The target was a bacterial response regulator receiver protein. Its site lay toward the C-terminus, on a surface of helices, strand and connecting loops.

Target sequence: MKSIRKIIVVEDEALTAMNLKLQLARFGYNVSNIVPTGEEAIASIEQENPDLILMDIRLAGMLNGIETARQIQTTHKDLPIIFMTGYTDPELQKQAEQLHPLAYVIKPVNIQELKTIISDACIFRSAK

Starting antibody Fv: VH: QVQLQQSDAELVKPGASVKISCKASGYKFTNYYMHWAKQKPEQGLEWIGYIVPLFGITKYNEKFKGKATLTADKSSSTAYMQLNSLTSEDSAVYFCKRALLPHWGQGTTLTVSS VL: DIQMTQSPASLSVSVGETVTITCRASENINNYLAWYQQKQGKSPQLLVYAADNLMDGVPSRFSGSGSGTQYSLKINSLQSEDFGSYYCQHYEPTILTFGGGTRLEIK

This is the structural model for those sequences.
């Protein structure tokens, strides 16, 4: 069974991103890069060819997470994206759903919930 | 243990409406899409649509637009499907189904009888 | 829109026989295909995911195969508990497409 093993975290809050990386490592997932902006995320994906993107909808820099995900999908159509989202962004919610992400996780991210989503997706997407 | 508990069977008259519930437990309700499907006796499964429980955003199979309305209550971890203007063609078993690794509700039998 | 064509629609067979059920997709679905078994009055149960991966607890007489647009479920040495309906399903992140089903009946 092929698992999701290489993850990029796109999150501008460094403590949040480092906690995610440490907790995911305990379950065997490698966060190969943490980037604070959409521009850096696009570059990182080209270099690292990850299995999954954890994307905060709100980012530092010129692109938000939705604009970033849209650009990624033009070249990496099958790359799964999980959006990490706050409670109060209803217009962005509709825009995000146009991208058909794998899942949404409400912030603050519960690591057990995230682990379960990744595990379910890994089973259903399989090694190809 | 993931469980999807659907409401009891319904016997209704043509022209009425019905609301079928699907109560989720054993996982975070807002993390997964919830799908609905229809199965007429001795026929296959038809996809009705889904709801994103976190946001309330829905998508429908075109065949079911105007017939079905999907909603979700985050506080009770319950998804709902309302079926309107019932006819005998709506008599079927209806299932809720969670996205990703699929878990199915037990089904709700709807009988529309004149 | 992806369409799934499942065949045969029904089979009448005896215990001990081997059957093959097929599912054809209108376009390449990249092995995102599941097989379900459904007993009368019950919800569908997942047998196979990703074309050829057997769920834990499913007997080894079941196997899935195929790629691209052509997929199969094979049942070796049918048992009495194997009678029922079988469905293929293409799965995408947000859209489900079912095959028409195969009713497997005892002869």
């Amino acid at each position: 069974m092929k698992s999701i093993r290489k993850i990029i975290v796109v999150e501008d809050e460094a403590l949040t991103a480092m906690n995610l990386k440490l907790q995911l490592a305990r379950f065997g997932y490698n966060v190969s890069n943490i980037v604070p902006t959409g521009e850096e995320a696009i570059a990182s994906i080209e270099q690292e060819n990850p299995d999954l993107i954890l994307m905060d909808i709100r980012l530092a820099g010129m692109l938000n997470g939705i604009e970033t995900a849209r650009q990624i999908q033009t070249t990496h159509k099958d790359l799964p994206i999980i959006f990490m989202t706050g409670y109060t962004d209803p217009e962005l919610q509709k825009q995000a759903e146009q991208l058909h992400p794998l899942a949404y996780v409400i912030k603050p991210v519960n690591i057990q919930e995230l682990k379960t989503i990744i595990s379910d997706a890994c089973i259903f997407r399989s090694a190809k | 243990q993931v469980q999807l508990q659907q409401s009891d069977a319904e016997l209704v008259k043509p022209g009425a409406s019905v609301k079928i519930s699907c109560k989720a437990s054993g996982y975070k309700f807002t993390n997964y899409y919830m799908h609905w499907a229809k199965q007429k006796p001795e026929q296959g499964l038809e996809w009705i649509g889904y709801i994103v429980p976190l946001f309330g955003i829905t998508k429908y199979n075109e065949k079911f637009k105007g017939k079905a309305t999907l909603t979700a209550d985050k506080s009770s971890s319950t998804a709902y499907m309302q079926l309107n203007s019932l006819t005998s063609e709506d008599s079927a078993v209806y299932f809720c189904k969670r996205a990703l690794l699929p878990h199915w509700g037990q089904g709700t039998t709807l009988t529309v009888s004149s | 829109d992806i369409q799934m064509t499942q065949s045969p629609a029904s089979l009448s067979v005896s215990v001990g026989e081997t059957v093959t059920i097929t599912c054809r997709a209108s376009e390449n679905i990249n092995n995102y295909l599941a097989w379900y078994q459904q007993k009368q009055g019950k919800s569908p149960q997942l047998l196979v995911y990703a074309a050829d991966n057997l769920m834990d607890g499913v007997p080894s007489r079941f196997s899935g195969s195929g790629s691209g647009t052509q997929y199969s479920l094979k049942i070796n040495s049918l048992q009495s508990e194997d009678f029922g309906s079988y469905y293929c399903q293409h799965y995408e992140p947000t859209i489900l497409t079912f095959g028409g089903g195969t009713r497997l009946e005892i002869k």

Everything concluded here about structure and binding came from computational prediction rather than measurement. Numbering is sequential along each chain; antibody residues are marked heavy or light, and unmarked residues belong to the target.

The first variant combined heavy p.Tyr32Val and light p.Tyr49Gly. Heavy Tyr32 had touched Ile117 and hydrogen-bonded to Asp120, while light Tyr49 lay against Met1, Ile123 and Phe124. Predicted affinity decreased sharply. No reliable pose emerged, possibly because the small replacements left both patches uncovered.

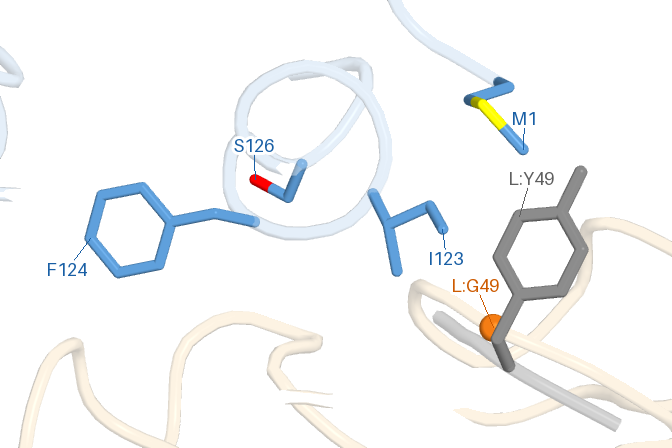
Light p.Tyr49Gly, with the old side chain gray, the new residue orange, and target Met1, Ile123 and Phe124 blue. In every panel, a dashed line is a polar contact in that particular model; the text counts only contacts that most of the models share.

Next came heavy p.Tyr33Phe with light p.Asn30Glu. The tyrosine had hydrogen-bonded to Glu97 and touched Tyr104; the asparagine grazed Lys128. This variant greatly underperformed the starting design in silico. The phenylalanine touched Pro101 and Tyr104, but both it and heavy Tyr50 lost Glu97, and the new glutamate approached Asp78. The missing hydroxyl and charge repulsion may both have contributed.

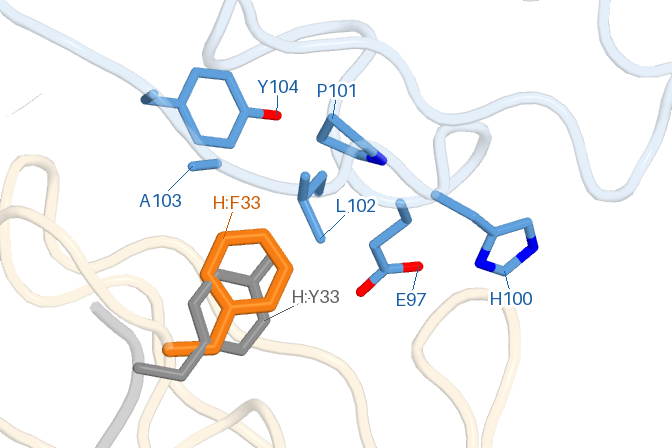
Heavy p.Tyr33Phe beside target Glu97, Pro101 and Tyr104.

Heavy p.Leu100Phe and light p.Pro93Lys replaced a CDR-H3 leucine resting on Leu102 and Asp120, and a proline skimming His100, Pro101 and Arg125. Computed binding went up, and this variant became the incumbent. The phenylalanine retained both partners, while the lysine only brushed Lys77. A larger ring perhaps filled the site better, although the contacts offered little explanation.

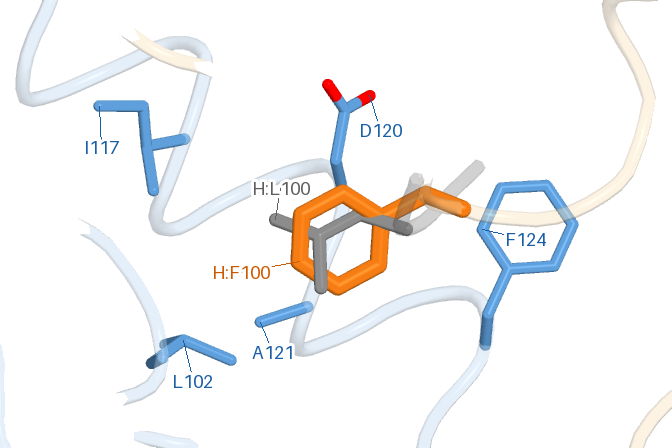
Heavy p.Leu100Phe among target Leu102, Asp120 and Phe124.

On that background, heavy p.Phe55Leu accompanied light p.Tyr32Trp. The phenylalanine had touched Gln93 and Tyr104; the tyrosine hydrogen-bonded to Arg125 and the Ser126 backbone. The pair was predicted to impair binding severely. Leucine kept Tyr104 and made a backbone hydrogen bond with Gln93. Tryptophan stayed against its neighbours but lost both hydrogen bonds, a plausible cost.

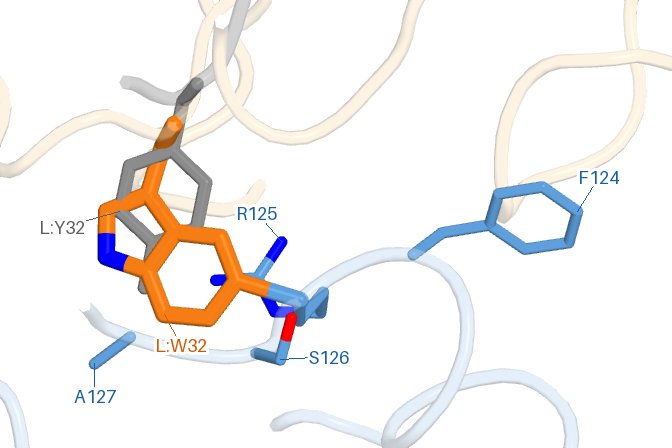
Light p.Tyr32Trp next to target Arg125 and Ser126.

Heavy p.Ala99Glu, at a position without steady contact, was paired with light p.Tyr32Arg, replacing the same tyrosine bonded to Arg125 and Ser126. Predicted affinity increased, and both swaps were kept. The arginine formed a salt bridge with Asp78 and hydrogen-bonded to the Phe124 backbone, whereas the glutamate merely grazed Phe124. Charge pairing probably helped, though neither swap was tested alone.

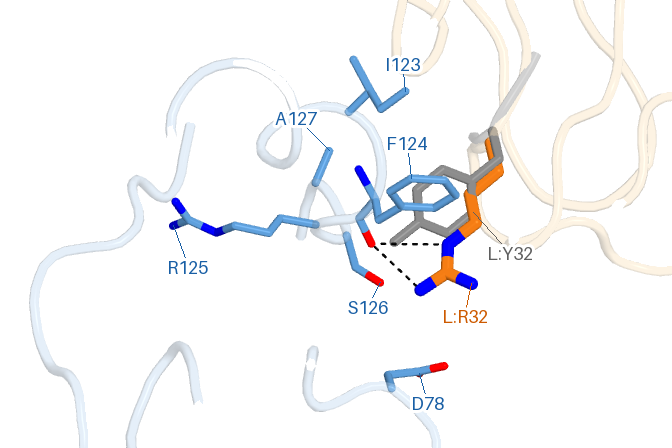
Light p.Tyr32Arg with target Asp78 and Phe124.

Heavy p.Phe100Glu and light p.Asn31Gly followed. The phenylalanine by then contacted Leu102, Asp120, Ile123 and Phe124; the asparagine had no lasting partner. Computed binding went down steeply. The complex could not be modelled with confidence, but a carboxylate presumably suited neither the hydrophobic patch nor acidic Asp120.

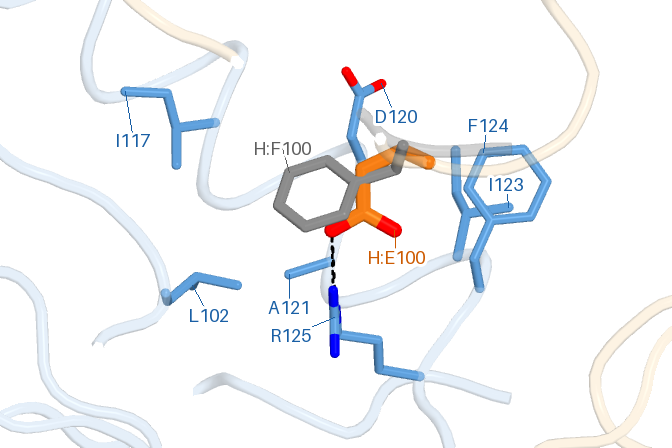
Heavy p.Phe100Glu amid target Leu102, Asp120, Ile123 and Phe124.

Heavy p.Leu101Tyr and light p.Arg32Phe exchanged a leucine lying on Ile123 and the arginine paired with Asp78. They were predicted to be strongly deleterious. No dependable structure resulted; phenylalanine could not preserve the salt bridge, and tyrosine may have crowded CDR-H3.

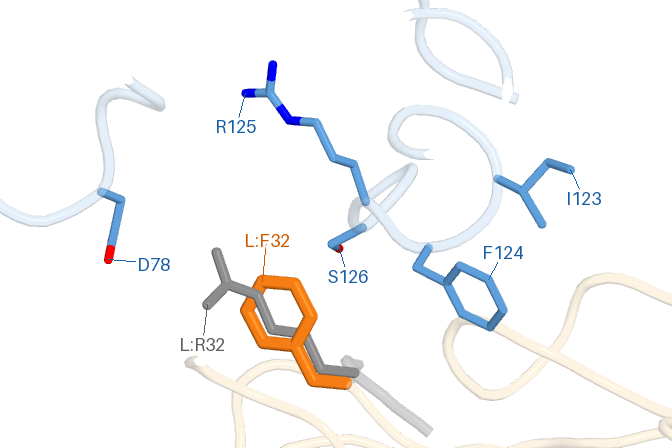
Light p.Arg32Phe near target Asp78 and Phe124.

Heavy p.Phe55Tyr and heavy p.Phe100Met altered two rings, one against Gln93 and Tyr104, the other on the patch around Leu102 and Phe124. The variant underperformed the incumbent in silico by a wide margin. Its pose was uncertain, leaving the added hydroxyl and the flexible methionine both as possible causes.

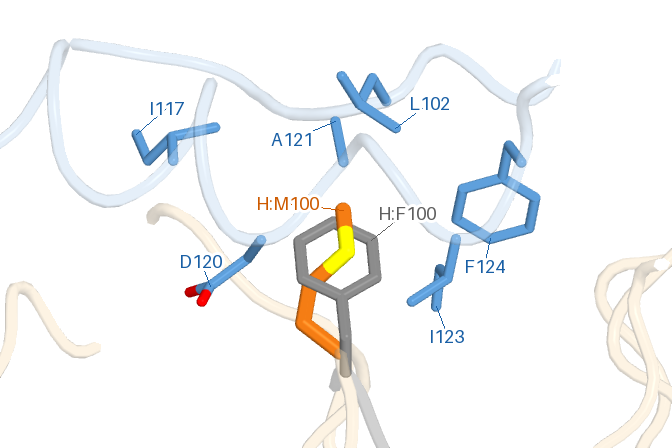
Heavy p.Phe100Met, superimposed on the earlier design's pose, with target Leu102, Asp120 and Phe124.

Heavy p.Tyr33Glu and heavy p.Tyr50Arg replaced both tyrosines that hydrogen-bonded to Glu97. Predicted affinity decreased greatly, and no convincing pose was found. An acid facing Glu97 was probably unfavourable, whatever attraction the arginine offered.

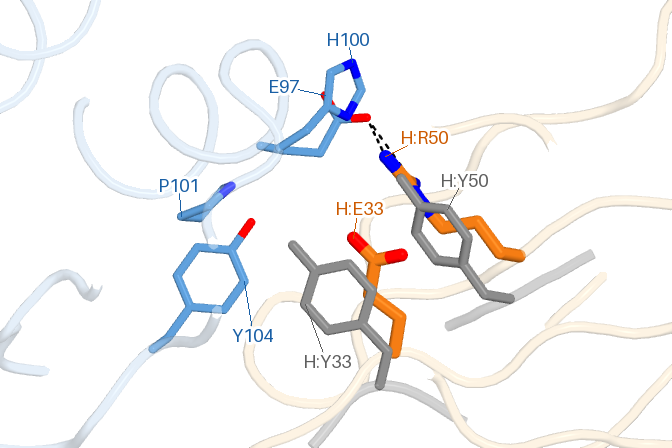
Heavy p.Tyr33Glu and heavy p.Tyr50Arg around target Glu97 and Tyr104.

Heavy p.Phe100Leu reverted the ring on the Leu102 patch, while light p.Asn53Gln lengthened a residue just reaching Met1. A large drop in computed binding followed. Leucine held only Asp120, and glutamine found no stable partner. The lost hydrophobic contacts seemed the likelier cause, although heavy Leu101 and light Tyr49 regained Phe124.

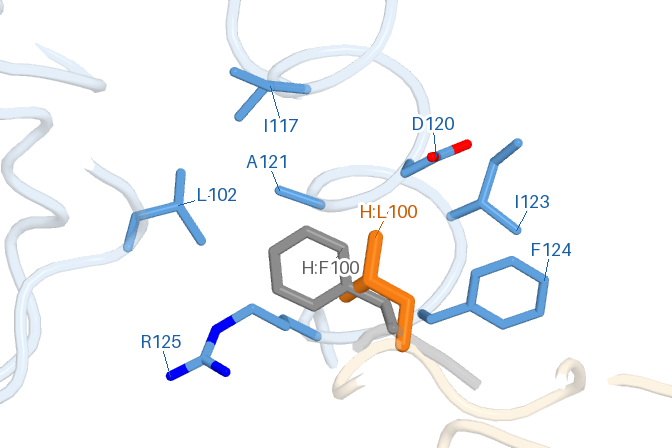
Heavy p.Phe100Leu beside target Leu102, Asp120 and Phe124.

Heavy p.Thr30Tyr changed a threonine in marginal contact with Tyr104 and Ile106, and light p.Arg32Lys changed the arginine linking Asp78 and the Phe124 backbone. Together they were predicted to impair binding markedly. Without a trustworthy pose the reason remained open: lysine kept the charge but lacked arginine's reach and hydrogen-bonding geometry, and tyrosine added bulk.

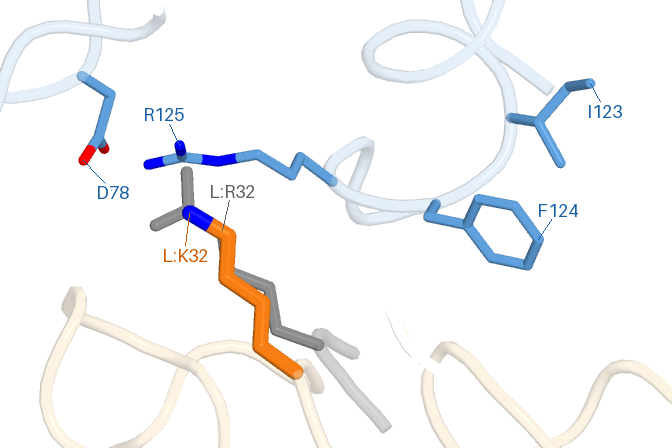
Light p.Arg32Lys with target Asp78 and Phe124.

Heavy p.Phe100Leu, again on the Leu102 patch, was then combined with light p.Glu92Asp, which shortened an acid close to the like-charged Asp78. Computed binding went far down, with no settled pose. The two reversions suggested that this background depended on the ring, though each carried a second swap.

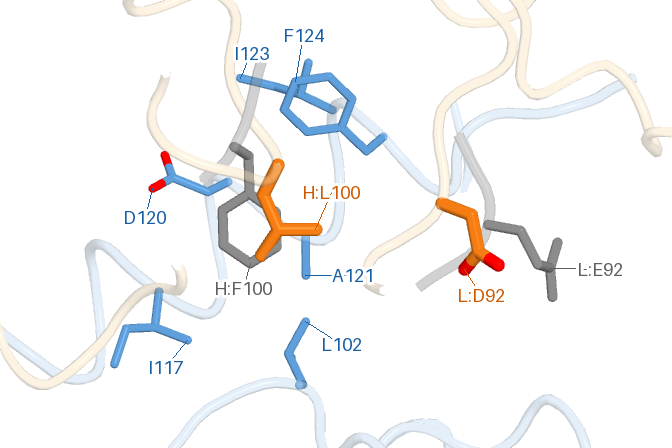
The heavy p.Phe100Leu, light p.Glu92Asp variant at target Leu102, Asp120 and Phe124.

Heavy p.Tyr33Arg and heavy p.Phe55Ile replaced two rings on Tyr104, which also engaged Glu97 and Gln93 respectively. Predicted affinity decreased. Arginine made a salt bridge with Glu97 and hydrogen-bonded to the Pro101 backbone, and isoleucine retained Gln93. Neither touched Tyr104, so the new polar contacts apparently did not repay the lost aromatic packing.

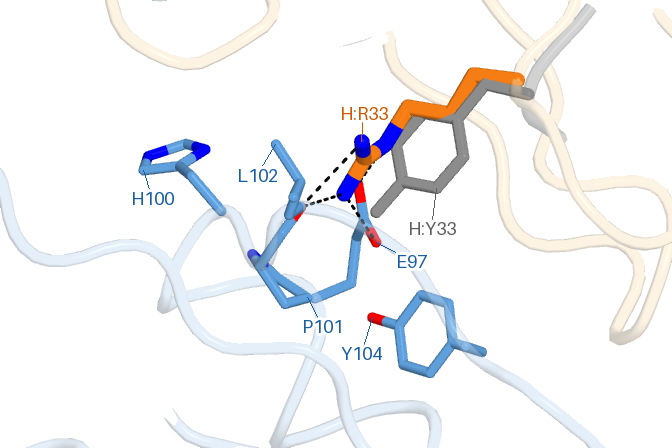
Heavy p.Tyr33Arg among target Glu97, Pro101 and Tyr104.

Heavy p.Leu101Ser and light p.Thr94His exchanged the leucine on Ile123 and a CDR-L3 threonine hydrogen-bonded to His100. This variant outperformed the incumbent in silico and succeeded it. The histidine lay against His100 and hydrogen-bonded to the Pro101 backbone, while serine scarcely reached Phe124. Elsewhere, light Leu46 met Phe124 and light Asp52 formed a salt bridge with Lys128, so a resettled light chain may have contributed.

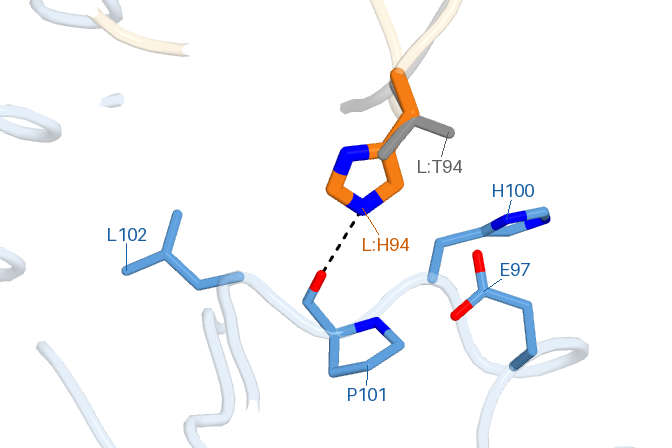
Light p.Thr94His next to target His100 and Pro101.

Heavy p.Tyr32Phe and light p.Asn30Arg altered the tyrosine touching Ile117 and bonded to Asp120, and an asparagine grazing Ala127. The pair was predicted to be roughly neutral and was not retained. Phenylalanine touched Thr116 and Ile117 but lost Asp120; arginine gained a salt bridge with Asp78 and a backbone hydrogen bond with Ser126. Light Asp52 also lost Lys128, so gains and losses may have cancelled.

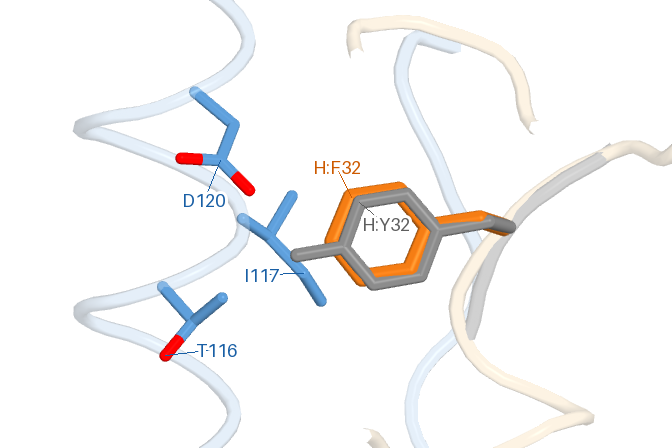
Heavy p.Tyr32Phe beside target Thr116, Ile117 and Asp120.

The best design thus carried heavy p.Ala99Glu, p.Leu100Phe and p.Leu101Ser with light p.Tyr32Arg, p.Pro93Lys and p.Thr94His. It far outperformed the starting antibody in silico, and its interface was confidently modelled.

Final sequence: VH: QVQLQQSDAELVKPGASVKISCKASGYKFTNYYMHWAKQKPEQGLEWIGYIVPLFGITKYNEKFKGKATLTADKSSSTAYMQLNSLTSEDSAVYFCKREFSPHWGQGTTLTVSS VL: DIQMTQSPASLSVSVGETVTITCRASENINNRLAWYQQKQGKSPQLLVYAADNLMDGVPSRFSGSGSGTQYSLKINSLQSEDFGSYYCQHYEKHILTFGGGTRLEIK

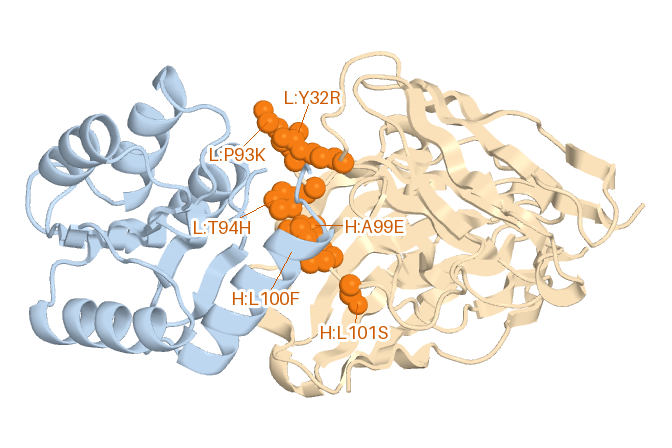
The final complex, with the target pale blue, the antibody pale orange and side chains differing from the start as orange spheres.

Although every swap was tested in a pair, the predictions consistently favoured an aromatic core: tyrosines at heavy 33 and 50 bonding to Glu97, phenylalanine at heavy 55 against Tyr104, and phenylalanine at heavy 100 over Leu102 and Phe124. Heavy Tyr32 and heavy Arg98 supplied polar partners for Asp120, and light Tyr49 covered Ile123 and Phe124. At the edges, the predictions favoured histidine at light 94, together with serine at heavy 101, and arginine at light 32, although its Asp78 salt bridge was not among the final model's main contacts. They disfavoured variants that introduced acids near Asp78, Glu97 or Asp120, or replaced core rings with smaller or more flexible side chains, even in exchange for a salt bridge.